Ranking minibinder variants against H-NS

The target is DNA-binding protein H-NS from Escherichia coli O6:H1: SEALKILNNIRTLRAQARECTLETLEEMLEKLEVVVNERREEESAAAAEVEERTRKLQQYREMLIADGIDPNELLNSLAAVKSGTKAKRAQRPAKYSYVDENGETKTWTGQGRTPAVIKKAMDEQGKSLDDFLIKQ

The starting 94-residue minibinder is: SEEEIEEENEELRRELDEMMAFAKRIRRKLKRGEPISDEEYRQLQRYLDRAADILEEIEDNGIPVDELNREMLTALGAILIYAEMLYKARVASQ

Predicted complex (target, then binder):
């Protein structure tokens, strides 16, 4: 931001700070310190979360190995499940229709993660899923 | 944008954790010889299908997915496939 660029340039900061009392500068320093400490705590918490999730993943891998399963071998099996599932099942009928960012009409079964375009319309334009329903 | 990518990965993280909790529960029941209801088996099949859909979305649509989510998807898929194998073996032995 423009304000942060001023703070990061000592010459510009000096020039601007001439308009402030020493007390005001001391208050600004105090507030900056609070923000820096908050950022430090946030980054520490984020790192701890990643570490915890990594630990859980290792536990899951060990559980699979104990069951006699090679997790890397099953990645190909998961892809094969998708191919076999599509070949064995009638494709679920589309329930919703929307226009993507390129102007193309797309459909969605209603299963799984909401398409980004639909989610944005609900979040930013106040629309609901019913606005996208394919009419019978 | 980078913010949209982070939000999508956080949403994926929550979905994968939910599916994993189910997968672990079903695996445990199968290993202990506890019965699996028809509803539980149908949910297992839906999560298998959903995990495969997520993998396809990542590969086909180029959705940037962080490494931890990708590894969790792999582990989840393996547990779900194993649970289905255990169930089918039980049914075949009856």
């Amino acid at each position: 931001s423009e304000a942060l660029k001023i703070l990061n340039n000592i010459r510009t900061l000096r020039a601007q700070a001439r308009e402030c009392t020493l007390e005001t500068l001391e208050e600004m320093l105090e507030k900056l310190e609070v923000v820096v400490n908050e950022r430090r705590e946030e980054e520490s918490a984020a790192a701890a979360e990643v570490e915890e999730r990594t630990r859980k993943l290792q536990q899951y891998r060990e559980m699979l190995i104990a069951d006699g399963i090679d997790p890397n071998e099953l990645l190909n099996s998961l892809a094969a499940v998708k191919s076999g599932t599509k070949a064995k099942r009638a494709q679920r009928p589309a329930k919703y229709s929307y226009v993507d960012e390129n102007g193309e009409t797309k459909t969605w079964t209603g299963q799984g993660r909401t398409p980004a375009v639909i989610k944005k319309a609900m979040d930013e334009q106040g629309k609901s899923l019913d606005d996208f329903l394919i009419k019978q | 944008s980078e913010e949209e990518i982070e939000e999508e990965n956080e949403e994926l993280r929550r979905e994968l954790d939910e599916m994993m909790a189910f997968a672990k529960r079903i695996r445990r029941k199968l290993k202990r010889g506890e019965p699996i209801s028809d509803e539980e088996y149908r949910q297992l099949q839906r999560y298998l299908d959903r995990a495969a859909d997520i993998l396809e979305e990542i590969e086909d649509n180029g959705i940037p997915v962080d490494e931890l989510n990708r590894e969790m998807l792999t582990a989840l898929g393996a547990i779900l496939i194993y649970a289905e194998m255990l169930y089918k073996a039980r049914v075949a032995s009856q």

Nothing here is measured; all structures and outcomes are computed predictions.

Mutant 1 makes two replacements in binder helix 3, L68Q and M72L. Predicted target engagement is reduced relative to the baseline, meaning the best design so far, here the start. One replacement adds polarity and the other swaps a flexible hydrophobe for a branched one, but neither design docks reliably, so contacts cannot explain the drop.

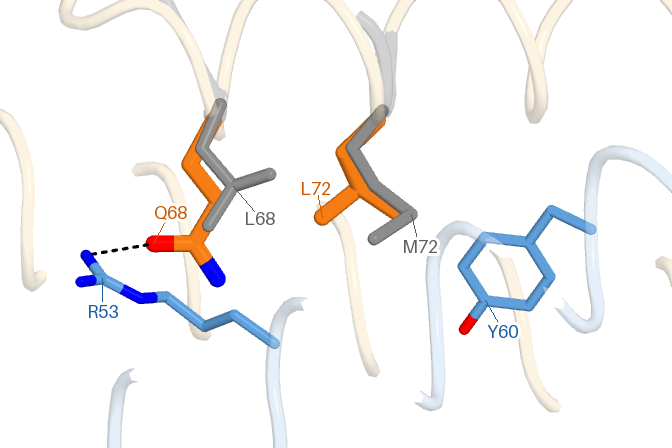
L68Q and M72L with target Arg53 and Tyr60, the old binder overlaid on the new pose (old side chains gray, new ones orange, target residues blue). Here and below, any dashes link polar atoms that lie close in one sampled model; only those that persist from model to model count as bonds in the text.

Mutant 2, L12Q in helix 1 plus N69E in helix 3, produces slightly looser predicted binding. It gives up a hydrophobic side chain and adds a negative charge. With no dependable pose, the cause is unclear.

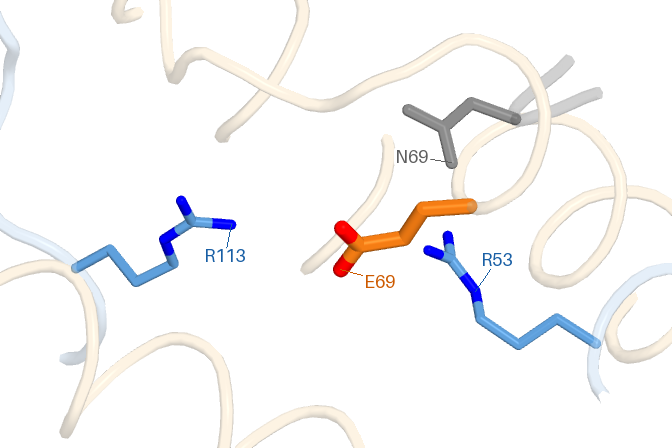
N69E with target Arg53 and Arg113.

For mutant 3, E7D and R27W in helix 1, the modelled interface is likely about equal to the baseline's. Shortening an acid and trading a positive charge for a large ring leaves the binder's placement unresolved.

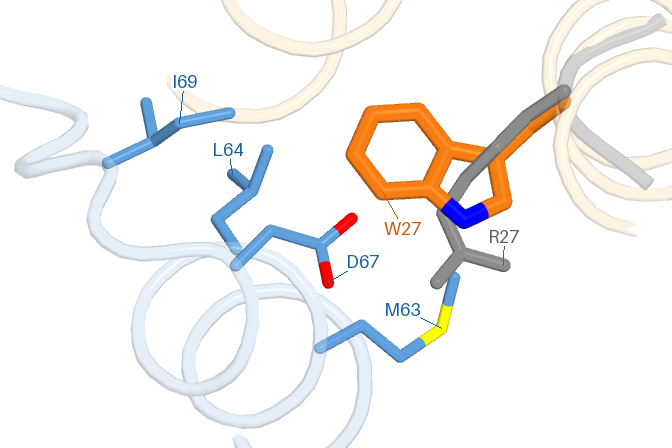
R27W with target Met63, Leu64, Asp67 and Ile69, the old binder overlaid on the new pose.

Mutant 4 has one replacement per helix, R13K, R50S and L68W, and predicted engagement is comparable to the baseline's. Removing the two arginines and adding bulk at position 68 yields no trustworthy contacts.

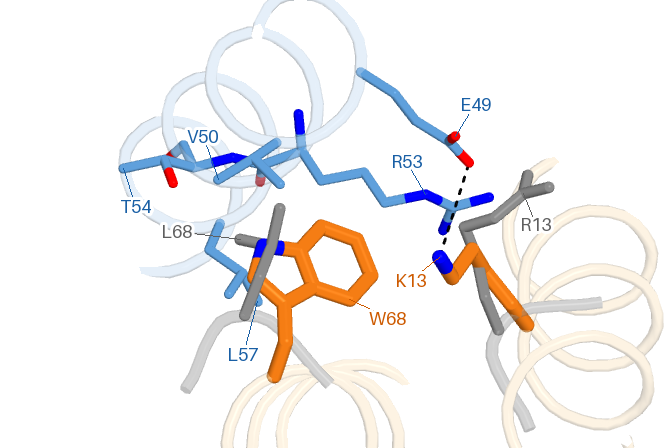
L68W and R13K with target Glu49, Arg53 and Leu57.

Mutant 5, N69Y alone, produces roughly equivalent predicted binding. An aromatic ring in place of the small amide does not settle the docking either.

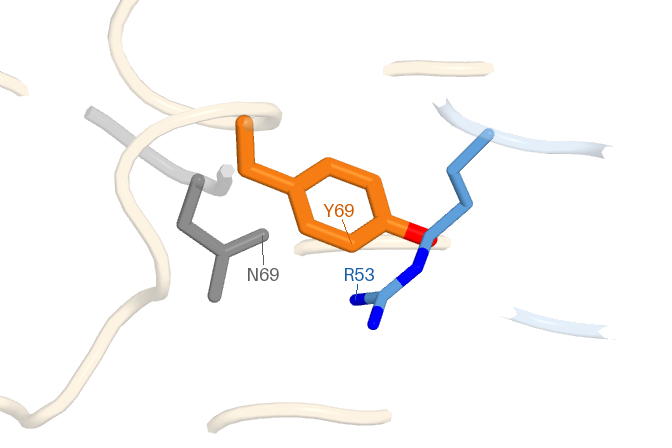
N69Y with target Arg53.

For mutant 6, L48T and L55F in helix 2 with L73I in helix 3, the computed interface is likely on a par with the baseline's. The leucines become smaller, aromatic and differently branched, respectively, and the pose remains uncertain.

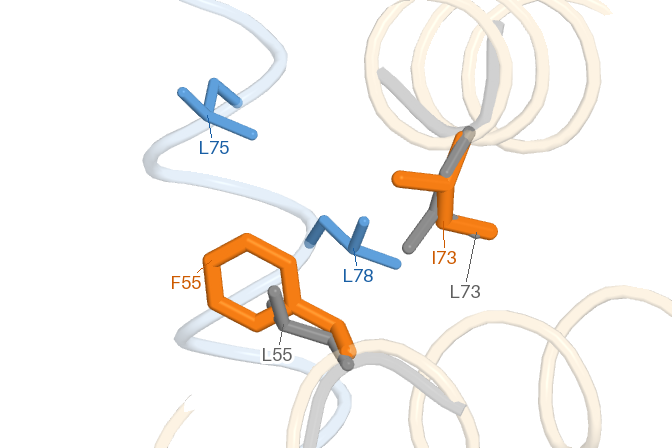
L55F and L73I with target Leu75 and Leu78, the old binder overlaid on the new pose.

Mutant 7 pairs A78L with I79L in helix 3, and predicted engagement falls. The added bulk or changed shape may fit poorly, though there is no reliable complex to check. The start remains the baseline.

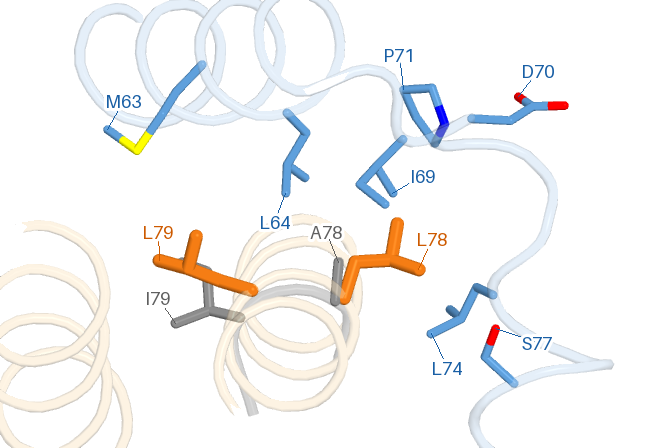
A78L and I79L with target Met63, Leu64, Pro71 and Leu74.

Mutant 8, Y82Q in helix 3, produces slightly tighter predicted binding and becomes the baseline. The tyrosine version has no credible placement, whereas binder Gln82 hydrogen bonds to target Asp67 and rests against target Ile69. A slim, flexible amide plausibly suits this spot, where an acid lies beside a hydrophobic loop residue.

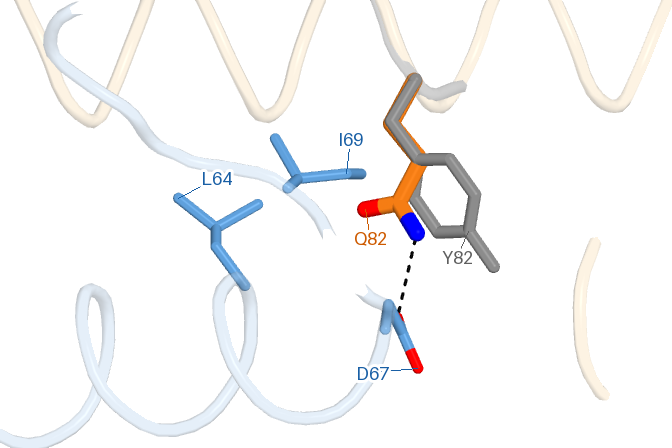
Y82Q with target Leu64, Asp67 and Ile69, the old binder overlaid on the new pose.

For mutant 9, R13Q and A75L, the predicted interface is likely better than the baseline's, and both are kept. In helix 3, binder Ala75 only grazes target Leu57, Tyr60 and Leu64, while leucine settles against target Leu57, Tyr60, Arg61 and Pro71, apparently filling a largely nonpolar gap. In helix 1, binder Gln13 exchanges the arginine's salt bridge to target Glu49 for hydrogen bonds to both Glu49 and Arg53. It still lies against target Arg53, now without pairing like charges.

The pose also shifts: binder Leu68 reaches target Leu57, and binder Glu10 no longer sits near the similarly charged target Glu49. Neither replacement can be credited alone.

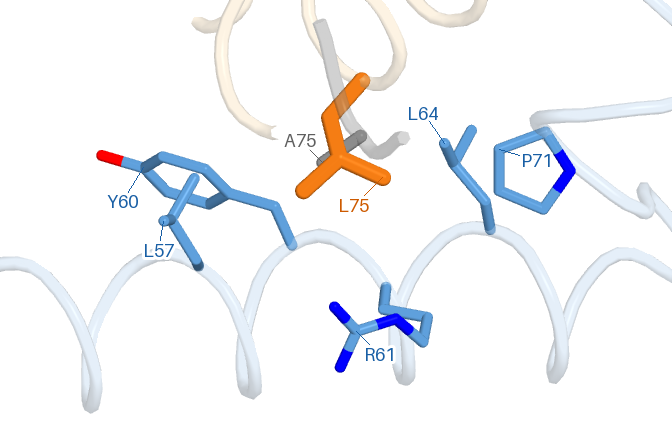
A75L with target Leu57, Tyr60, Arg61, Leu64 and Pro71.

Mutant 10 puts D60E and N61Y in helix 2, with predicted engagement comparable to the baseline's, so neither is kept. The original residues make no steady target contact. Binder Glu60 now brushes target Tyr98 and Thr107, and binder Tyr61 lies against target Trp108 and Pro115. Binder Ile5 and Leu48 gain packing too, so more contact does not necessarily mean a better prediction.

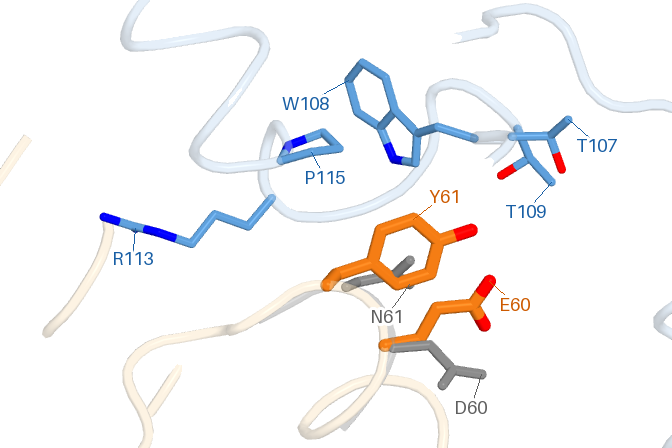
N61Y and D60E with target Thr107, Trp108 and Pro115, the old binder overlaid on the new pose.

Mutant 11, combining K24L, N61Y and M72E, produces tighter predicted binding, and all three join the baseline. In helix 1, binder Leu24 keeps the lysine's contact with target Tyr60 and adds Met63, matching a nonpolar side chain to nonpolar partners. Binder Tyr61 leans on target Arg113. Binder Met72 touches target Arg53, Leu57 and Tyr60; the glutamate retains Leu57 and forms a salt bridge with Arg53. Meanwhile, binder Asp17 loses its own bridge to that arginine, and binder Leu75 leaves target Tyr60.

Since N61Y also appears in the neutral mutant 10, the other two replacements seem the likelier contributors, but neither is isolated.

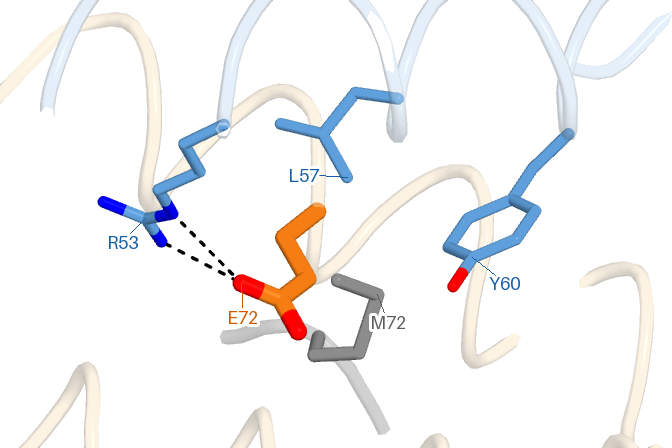
M72E with target Arg53, Leu57 and Tyr60.

For mutant 12, D53E, Y61N and Q82Y, the modelled interface is likely worse, and the baseline stands. Binder Glu53 preserves the aspartate's salt bridge to target Arg89, and binder Asn61 gains hydrogen bonds to the target backbone at Arg113, Thr114 and Ala116. However, binder Tyr82 touches target Asp67 and Ile69 without the glutamine's hydrogen bond, and binder Leu55 loses target Leu75 and Ala79. The missing hydrogen bond is a plausible contributor, consistent with mutant 8, though the rearranged helix 2 contacts may matter too.

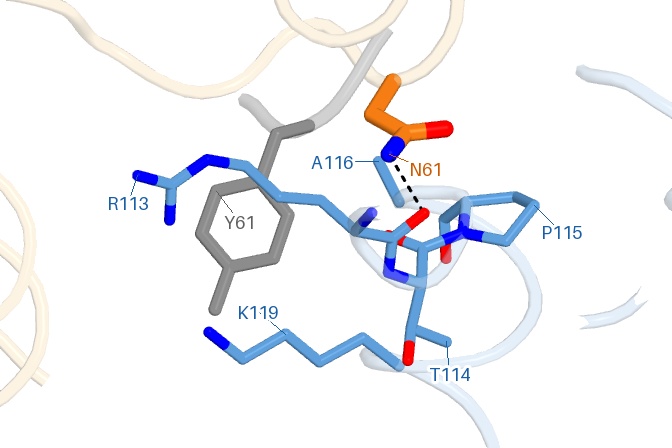
Y61N with target Arg113, Thr114, Pro115 and Ala116.

Mutant 13 carries E57D, Y61E and E71A; predicted engagement is about unchanged, and none is kept. The shorter binder Asp57 nearly loses target Arg113, while binder Glu61 keeps that contact and adds target Pro115. Binder Ala71 gives up the glutamate's salt bridge to target Arg61 and most of its packing against target Leu57. Bridges from binder Glu8 and Asp53 also go. A new one between binder Asp49 and target Lys82 may compensate in part, but the contacts do not fully explain the tie.

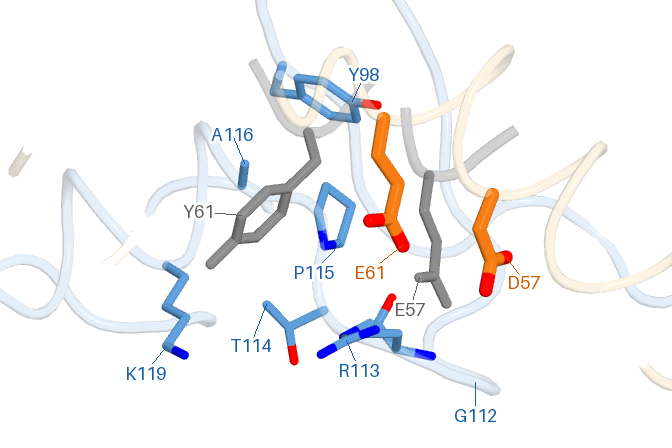
Y61E and E57D with target Tyr98, Arg113 and Pro115.

Mutant 14, with A78V, I79F and Q82Y in helix 3, produces far looser predicted binding and is dropped. In the baseline, binder Ala78 nestles against target Pro71 and Leu74, binder Ile79 meets target Met63 and Leu64, and binder Gln82 bonds to target Asp67. With all three enlarged, no reliable pose remains. Crowding of a close-fitting surface is a reasonable inference, though the individual effects cannot be separated.

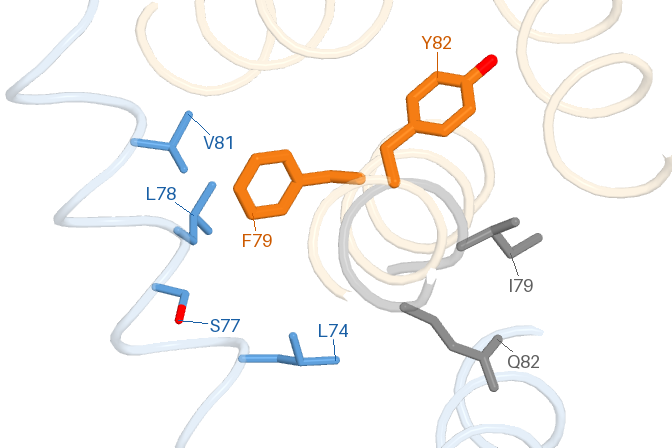
I79F and Q82Y with target Leu74, Ser77, Leu78 and Val81, the old binder overlaid on the new pose.

For mutant 15, L68M, the predicted interface is likely about equal to the baseline's, so leucine stays. Methionine keeps the contact with target Arg53 and adds Thr54, while elsewhere one salt bridge is gained and another lost. Either hydrophobe appears to fit.

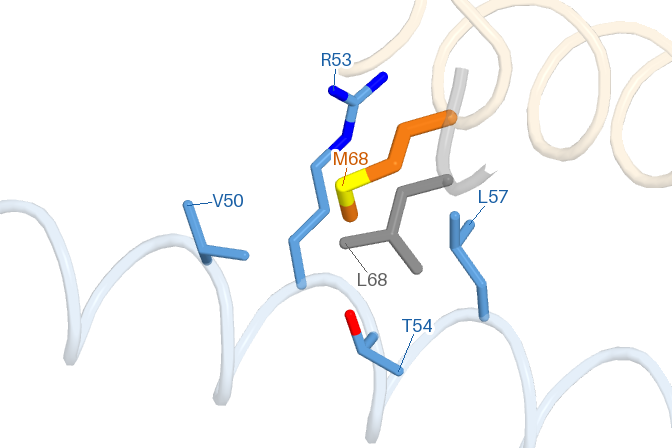
L68M with target Val50, Arg53, Thr54 and Leu57.

The best design overall is mutant 11, which carries R13Q, K24L, N61Y, M72E, A75L and Y82Q. It ranks far above the start, and its interface is predicted with moderate confidence.

Its sequence is: SEEEIEEENEELQRELDEMMAFALRIRRKLKRGEPISDEEYRQLQRYLDRAADILEEIEDYGIPVDELNREELTLLGAILIQAEMLYKARVASQ

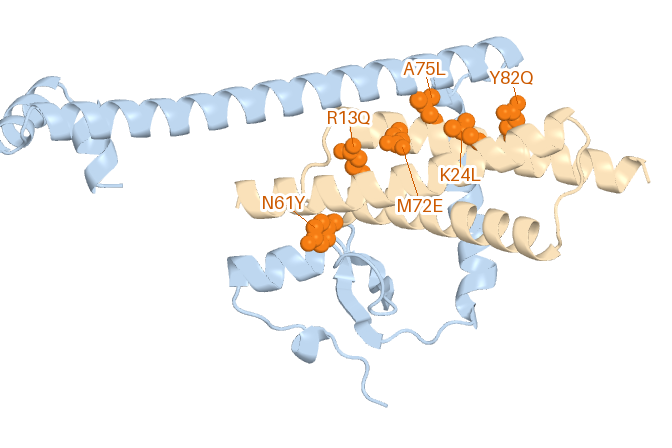
The whole final complex, with the target pale blue, the binder pale orange and side chains that differ from the start as orange spheres.

The predictions favor a binder whose helix 3 lays fitted nonpolar side chains along the target: Leu75 against target Leu57, Arg61 and Pro71, a small Ala78 against target Pro71 and Leu74, and Ile79 against target Met63 and Leu64. Binder Met20 and Leu24 extend that surface over target Tyr60, while binder Leu55 and Ile81 cover the target helix from Leu74 to Ala79.

Around this core, the models favor complementary polar groups: binder Gln82, Arg27 and Lys31 for target Asp67, and binder Gln13, Asn69 and Glu72 for target Arg53. Only Gln82 has its benefit isolated, and that gain is slight. Binder positions 61, 68 and 71 look more tolerant, and extra contacts near target Pro115 bring no consistent reward. The predictions argue against tyrosine at binder position 82, and most strongly against combining it with bulkier side chains at 78 and 79.